User: The target is a thermonuclease family protein.

Target sequence: MTDETDLYFYKATVRRVVDGDTVDLDVDLGMKCHVHERIRFNNFDAPETYGVKKDSEEYQRGLAAKIELQTLLPVGREVFVKTFKDKTGKYGRYIAQIFTGGINVGEFMVSSGHEK

Starting binder: QFLSPTAQTTRRLIKRVMAEIEDGFKRARLAELRREVEALAKEASPEDIEALESLGDLIAQLQQ

The two are predicted to dock like this:
């Protein structure tokens, strides 16, 4: 039985912003159990900073996206993360939505002009 | 209003930097942005300082 509504919703703490759409989290699974996970937004795609020339507009826009995300998600901030099954499994990252301060962070990044 | 006043100001500075990236760069505008970031960083709490330092670095890169 495939059920896309079998989503898990966790409290987490920001460990670091990796790039404009990737964040390392300390995820609270409950019962004194924590895991460190690298997550990518399922609802936002930032300009690339990997494999592009550092003087390119895409690289500079990617850095601006990362900085915006750092502003929203400083190290230590509590967030809620809604995870989705990673159908590709290709890069070892979970895909998720992140919520803090009553906002959906990925949607905030799109509305702020950072979409690729 | 979940962002600190410093973080709110940082977001406004990011938008000005984005405009410089898209429309090209003027040395005077970048110098002004850099001074604003530096002033803000002097009073920034620990949670806001990382983004401000990264923004200063981006502005310095754009000035090259």
């Amino acid at each position: 039985m495939t059920d896309e509504t079998d989503l898990y919703f966790y409290k987490a703490t920001v460990r670091r912003v990796v790039d404009g759409d990737t964040v390392d989290l300390d995820v609270d699974l409950g019962m004194k159990c924590h895991v460190h996970e690298r997550i990518r937004f399922n609802n936002f795609d930032a300009p690339e900073t990997y494999g592009v020339k550092k003087d390119s507009e895409e690289y500079q826009r990617g850095l601006a996206a990362k900085i915006e995300l750092q502003t929203l998600l400083p190290v230590g901030r509590e967030v809620f993360v809604k995870t989705f099954k990673d159908k590709t499994g290709k890069y070892g990252r979970y895909i998720a939505q992140i919520f803090t301060g009553g906002i959906n962070v990925g949607e905030f990044m799109v509305s702020s002009g950072h979409e690729k | 209003q979940f962002l600190s006043p410093t973080a709110q100001t940082t977001r406004r500075l990011i938008k000005r930097v984005m405009a410089e990236i898209e429309d090209g760069f003027k040395r005077a505008r970048l110098a002004e942005l850099r001074r604003e970031v530096e002033a803000l960083a002097k009073e920034a709490s620990p949670e806001d300082i990382e983004a401000l330092e990264s923004l200063g670095d981006l502005i310095a890169q754009l000035q090259q």

Reply: All structures and binding effects here are computed predictions, not experimental findings.

User: Is the binder variant Lys15→Arg a predicted gain, loss or neutral change for binding?

Reply: A large loss. Lys15, in the binder's first helix, has no steady contact with the target. Arginine keeps the positive charge, yet the variant cannot be placed reliably on the target, so there are no contacts to explain the drop. The starting design remains the template, the best design so far.

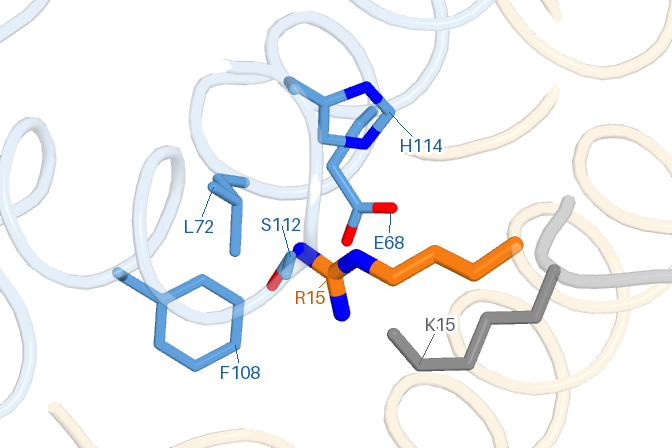
Lys15→Arg, laid onto the template's pose near target Glu68, Ser112 and His114, with the old side chain gray, the new one orange and target residues blue. Dashes in these pictures mark polar contacts in a single prediction; the discussion ignores those that don't recur across predictions.

User: Is Glu47→Asp/Leu58→Val predicted to bind more strongly or more weakly than the template?

Reply: Much more weakly. In the binder's third helix, Glu47 touches target Pro74 and forms a salt bridge with Arg77, while Leu58 rests against target Leu63, Ala64 and Ile67. The variant has no dependable docked position. Both substitutions shorten a contacting side chain, and valine favors helices less than leucine, but neither can be blamed individually. Both are dropped.

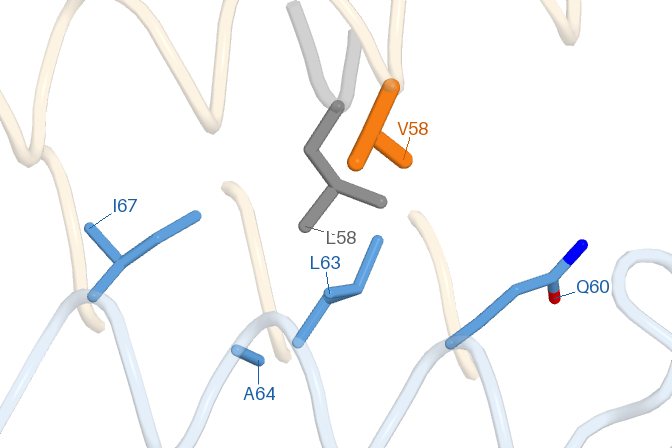
Leu58→Val, laid onto the template's pose beside target Gln60, Leu63, Ala64 and Ile67.

User: What is the computed verdict on Thr6→Val/Lys15→Arg?

Reply: Strongly beneficial. Where Lys15 made no steady contact, Arg15 forms a salt bridge with target Glu68 and a hydrogen bond to His114, which suits its long reach and multiple hydrogen-bond donors. Position 6, also in the first helix, has no lasting target contact as threonine or valine. Since Arg15 alone fared badly, Val6 appears to matter in this pairing, though the contacts do not show how. This variant becomes the template.

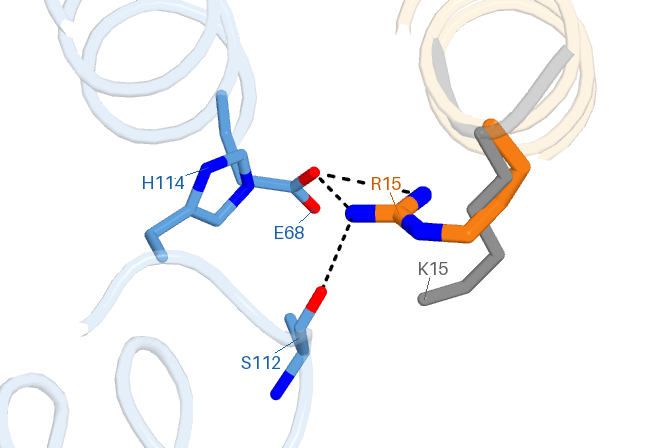
Lys15→Arg with target Glu68, Ser112 and His114.

User: What consequence is Glu50→Asp expected to have for binding?

Reply: Binding becomes stronger. Glu50, in the third helix, lies against target Gln70, whereas the shorter Asp50 only grazes Gln70 and Val75. Elsewhere, binder Ile21 gains contact with target Glu57. A small shift in how the binder sits may help, but the cause is uncertain. Asp50 joins the template.

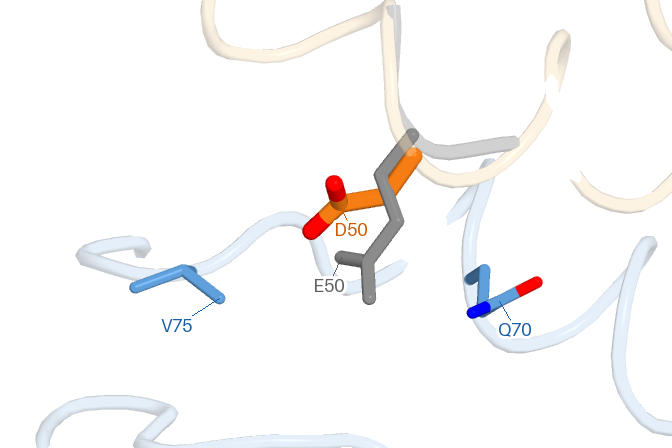
Glu50→Asp with target Gln70 and Val75.

User: How would you label Asp48→Glu: predicted gain, loss or neutral?

Reply: A large loss. Neither side chain steadily touches the target from this third-helix position. However, binder Arg11 loses its hydrogen bond to target Ser112, and binder Ala51 parts from target Thr71. The effect seems indirect, and it is unclear why one extra methylene costs so much. Asp48 stays.

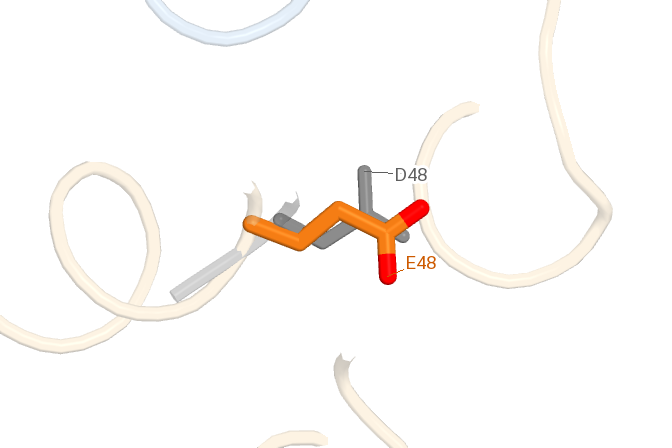
Asp48→Glu, with no target residue close enough to be drawn.

User: Is Arg11→Ile a stronger or weaker binder in the predictions?

Reply: Far weaker. Arg11, in the first helix, lies against target Glu68 and Phe108, forming a salt bridge with Glu68 and a hydrogen bond to Ser112. Isoleucine touches Glu68, Thr71 and Phe108, but its side chain can make neither polar bond. Binder Arg15 picks up Ser112 while releasing His114, and binder Ser54 loses its hydrogen bond to target Gln70. Disrupting this polar network plausibly hurts in this background. The template keeps Arg11.

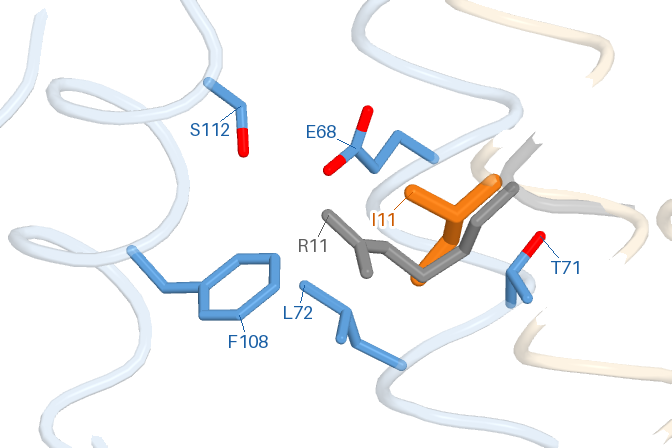
Arg11→Ile with target Glu68, Thr71, Leu72, Phe108 and Ser112.

User: And the predicted verdict on Phe2→Ser?

Reply: Strongly detrimental. Phe2, in the binder's N-terminal loop, sets its ring against target Gly101 and Ile103. Small, polar serine leaves that patch and only brushes Arg77. Hydrogen bonds also vanish from binder Arg11 to target Ser112, Arg15 to His114, and Gln61 to the backbone of Lys54. Losing the nonpolar contact may loosen the wider interface. Phe2 is retained.

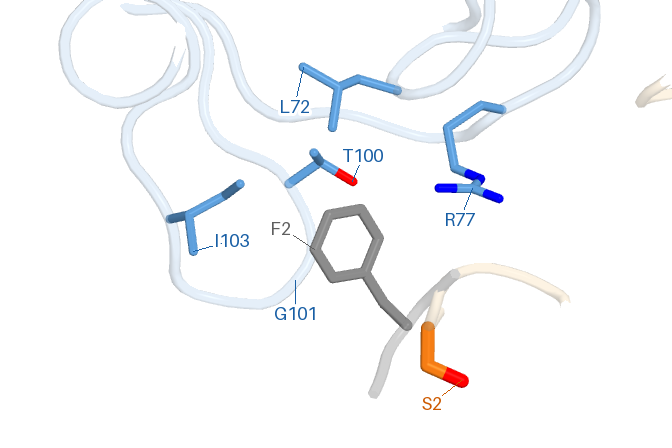
Phe2→Ser with target Leu72, Arg77, Thr100, Gly101 and Ile103.

User: What does Phe25→Gly do to modelled binding?

Reply: It strengthens it. Position 25 lies in a binder loop and makes no steady target contact before or after. Nearby, binder Ile21 gains contact with target Arg61. Glycine's flexibility may let the end of the first helix settle against the target. Gly25 is carried into the template.

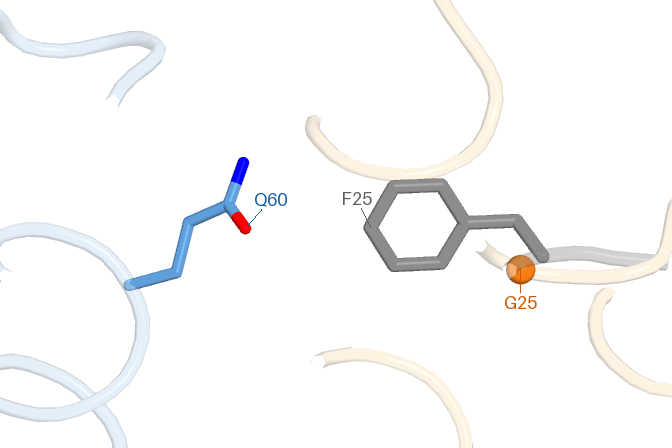
Phe25→Gly with target Gln60.

User: Gain, loss or neutral for Phe2→Pro/Ser54→Arg, as predicted?

Reply: Neutral. Pro2 gives up the ring's contacts with target Leu72, Gly101 and Ile103 and just skims Arg77. In the third helix, Arg54 keeps serine's contact with target Ile67 but not its hydrogen bond to Gln70. Binder Asp50 now bonds to Gln70, and Arg15 takes over target Ser112 from Arg11, which also lies less closely against Glu68.

These exchanges may offset the losses, although the two substitutions cannot be separated. Phe2 is evidently replaceable in some settings. The template is unchanged.

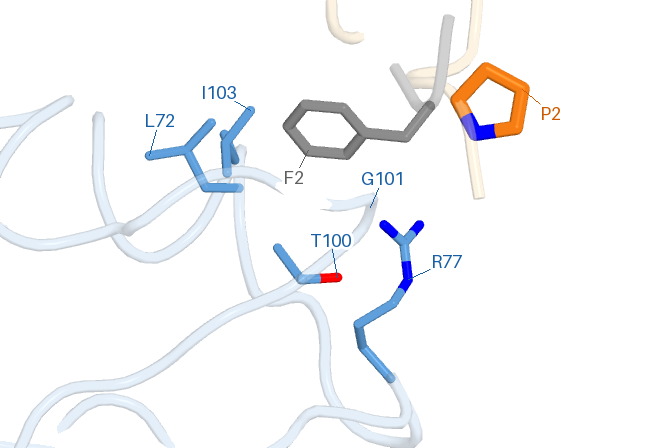
Phe2→Pro with target Leu72, Arg77, Thr100, Gly101 and Ile103.

User: Should Ser54→Glu bind more strongly or more weakly than the template?

Reply: Neither; it is predicted to be about on par. Glu54 still touches target Ile67 and trades the hydrogen bond to Gln70 for a salt bridge with Lys66. Exposed charge pairs often add little because they compete with water, so this may be an even exchange. Ser54 stays.

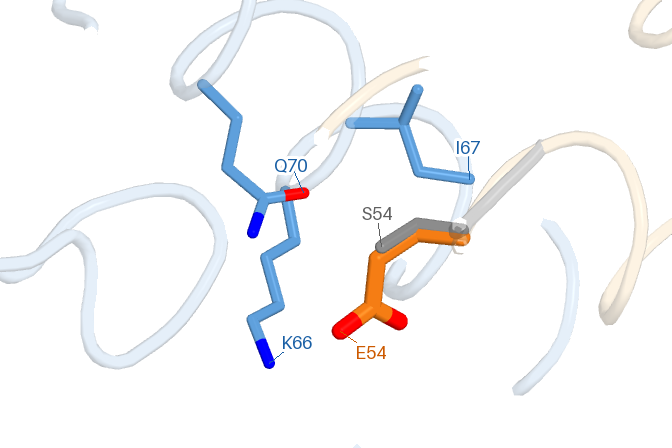
Ser54→Glu with target Lys66, Ile67 and Gln70.

User: What verdict do the predictions give Arg11→Ile/Ala51→Tyr?

Reply: Neutral. Ile11 again touches target Glu68, Thr71 and Phe108 without arginine's polar bonds, and binder Arg15 takes up Ser112. Tyr51, in the third helix, meets target Gln70 and Thr71, as alanine did. The contacts of binder Glu47 with target Pro74 and binder Ser54 with target Gln70 are lost.

Tyrosine's larger surface might compensate for Ile11. However, the template has also acquired Gly25 since Ile11 was tried alone, so the credit is uncertain. Neither substitution is kept.

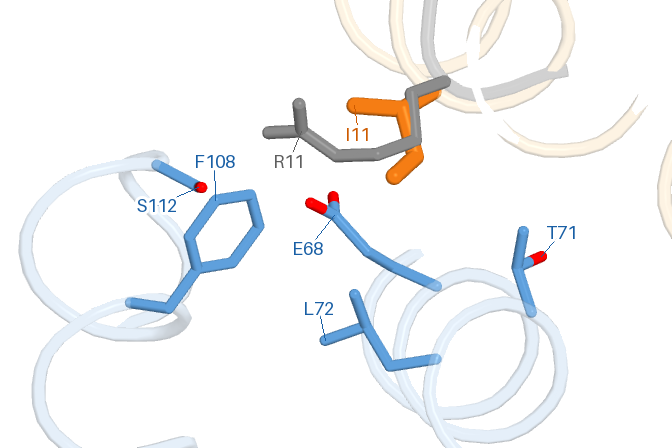
Arg11→Ile with target Glu68, Thr71, Leu72, Phe108 and Ser112.

User: What is the expected consequence of Leu62→His?

Reply: Binding becomes weaker. Leu62, late in the third helix, leans on target Gln60. Histidine keeps that contact and adds a hydrogen bond, but the first helix's contacts shift. Binder Met18 leaves target Gly113 and His114 for Gln60 and Ala64, Ile14 gains Ala64, and Ile21 loses Glu57. That rearrangement may cost more than the new bond returns. The template keeps Leu62.

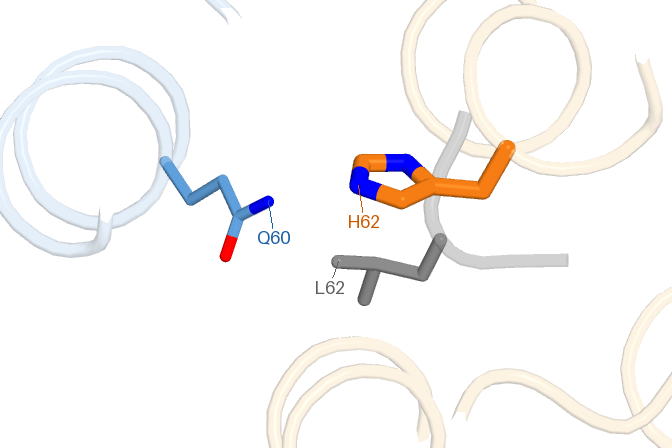
Leu62→His with target Gln60.

User: Does Phe2→Leu/Arg15→Lys count as a computed gain, loss or neutral change?

Reply: Neutral. Leu2 keeps target Leu72 and Ile103, exchanges Gly101 for Thr100, and makes a backbone hydrogen bond to Arg77. Lys15 loses arginine's bonds to target Glu68 and His114 and finds no steady partner. Either leucine makes up for that, or those bonds matter less than their appearance suggests. The template stands.

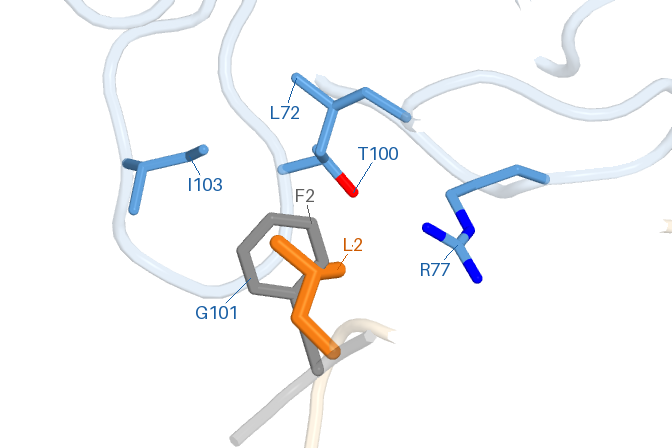
Phe2→Leu with target Leu72, Arg77, Thr100, Gly101 and Ile103.

User: Is Leu58→Tyr/Leu62→Asp modelled as a stronger or weaker binder?

Reply: Far weaker. Leu58 fits against target Gln60, Leu63, Ala64 and Ile67, while the bulkier tyrosine retains only Gln60 and Leu63. Asp62 loses leucine's contact with Gln60. As with His62, binder Met18 moves from target Gly113 and His114 to Gln60 and Ala64, and Ile14 gains Ala64. Binder Phe2 also loses target Gly101.

This largely nonpolar patch seems to suit the leucines, though the loss cannot be divided between the substitutions. Both are discarded.

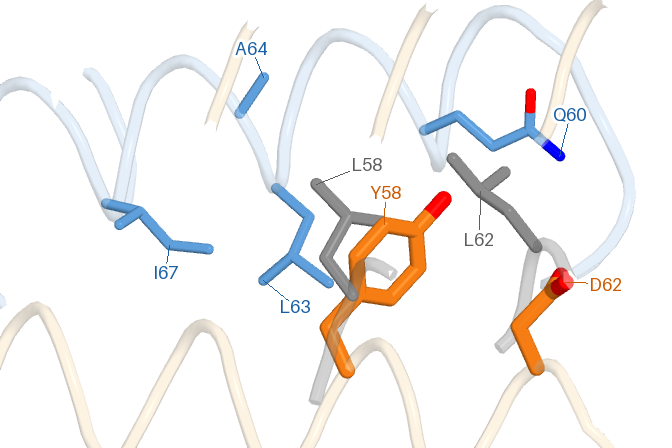
Leu58→Tyr/Leu62→Asp with target Gln60, Leu63, Ala64 and Ile67.

User: What is the predicted verdict on Ala7→Gln/Arg15→Gln?

Reply: Neutral. In the first helix, Gln7 makes fuller contact with target Thr71, which alanine hardly reached. Gln15 replaces arginine's bonds to target Glu68 and His114 with a hydrogen bond to the backbone of Ser112. Meanwhile, binder Ala51 loses target Thr71, and Ser54 loses its bond to Gln70. Gains and losses appear to balance, again without a need for Arg15. Neither substitution is carried forward.

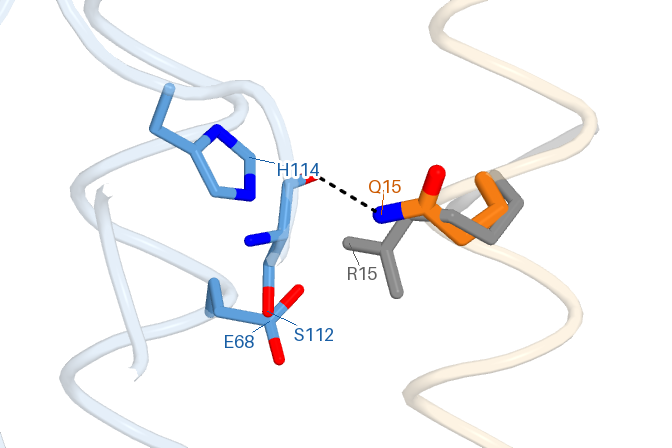
Arg15→Gln with target Glu68, Ser112 and His114.

User: How does Glu47→Asp affect predicted binding?

Reply: Binding is essentially unchanged. The shorter Asp47 still touches target Pro74 but no longer forms the salt bridge with Arg77, so that bridge seems dispensable here. This points toward Val58 as the problem in Glu47→Asp/Leu58→Val, although that variant came from a different template. Glu47 stays.

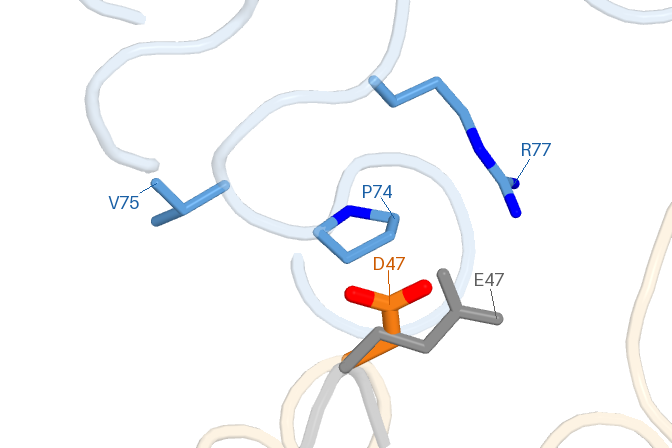
Glu47→Asp with target Pro74, Val75 and Arg77.

User: Which design comes out best overall?

Reply: The template carrying Thr6→Val/Lys15→Arg/Phe25→Gly/Glu50→Asp. It is predicted to bind far better than the starting design, with a confidently modelled interface.

Final binder: QFLSPVAQTTRRLIRRVMAEIEDGGKRARLAELRREVEALAKEASPEDIDALESLGDLIAQLQQ

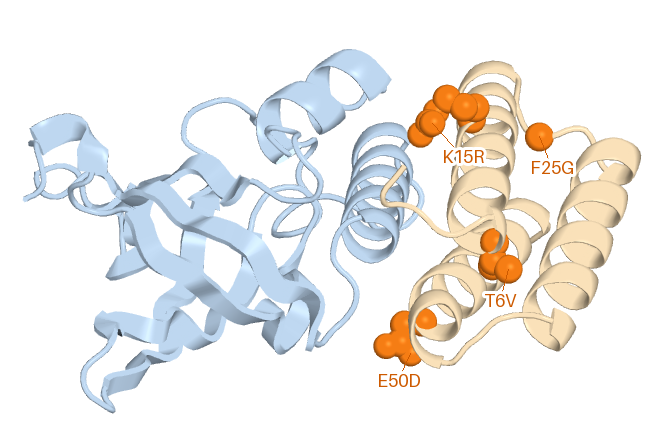
The whole final complex, with the target pale blue, the binder pale orange and the side chains that differ from the start as orange spheres.

User: What does this target want from a binder?

Reply: The predictions favor two helices laid against the target helix that includes Gln60 through Leu72. Binder Ile14, Leu55 and Leu58 cover target Ile67, with Thr10 and Ala51 against Thr71 and Leu3 against Leu72. Binder Met18 meets target Gly113 and His114, and Ile21 meets Glu57, Gln60 and Arg61. Several of these positions were never varied, so their importance is inferred from contacts alone.

Leucine is favored at binder positions 58 and 62, since every variant that replaced either one fared worse. At position 2, phenylalanine or leucine covers target Leu72 and Ile103. Serine there is costly, though proline is tolerated alongside Arg54.

Around target Glu68, Ser112 and His114, the predictions favor arginine at binder position 11, and at 15 when Val6 accompanies it. Each can be replaced without a net loss in certain combinations. Position 47 accepts either acidic residue, position 54 accepts serine or glutamate, and position 50 prefers aspartate to glutamate.

Residues without steady target contact also count: the predictions favor Gly25 and disfavor Glu48. Avoid assuming that a conservative substitution is harmless, or that an added hydrogen bond or salt bridge will improve predicted binding, especially when it disturbs the surrounding fit.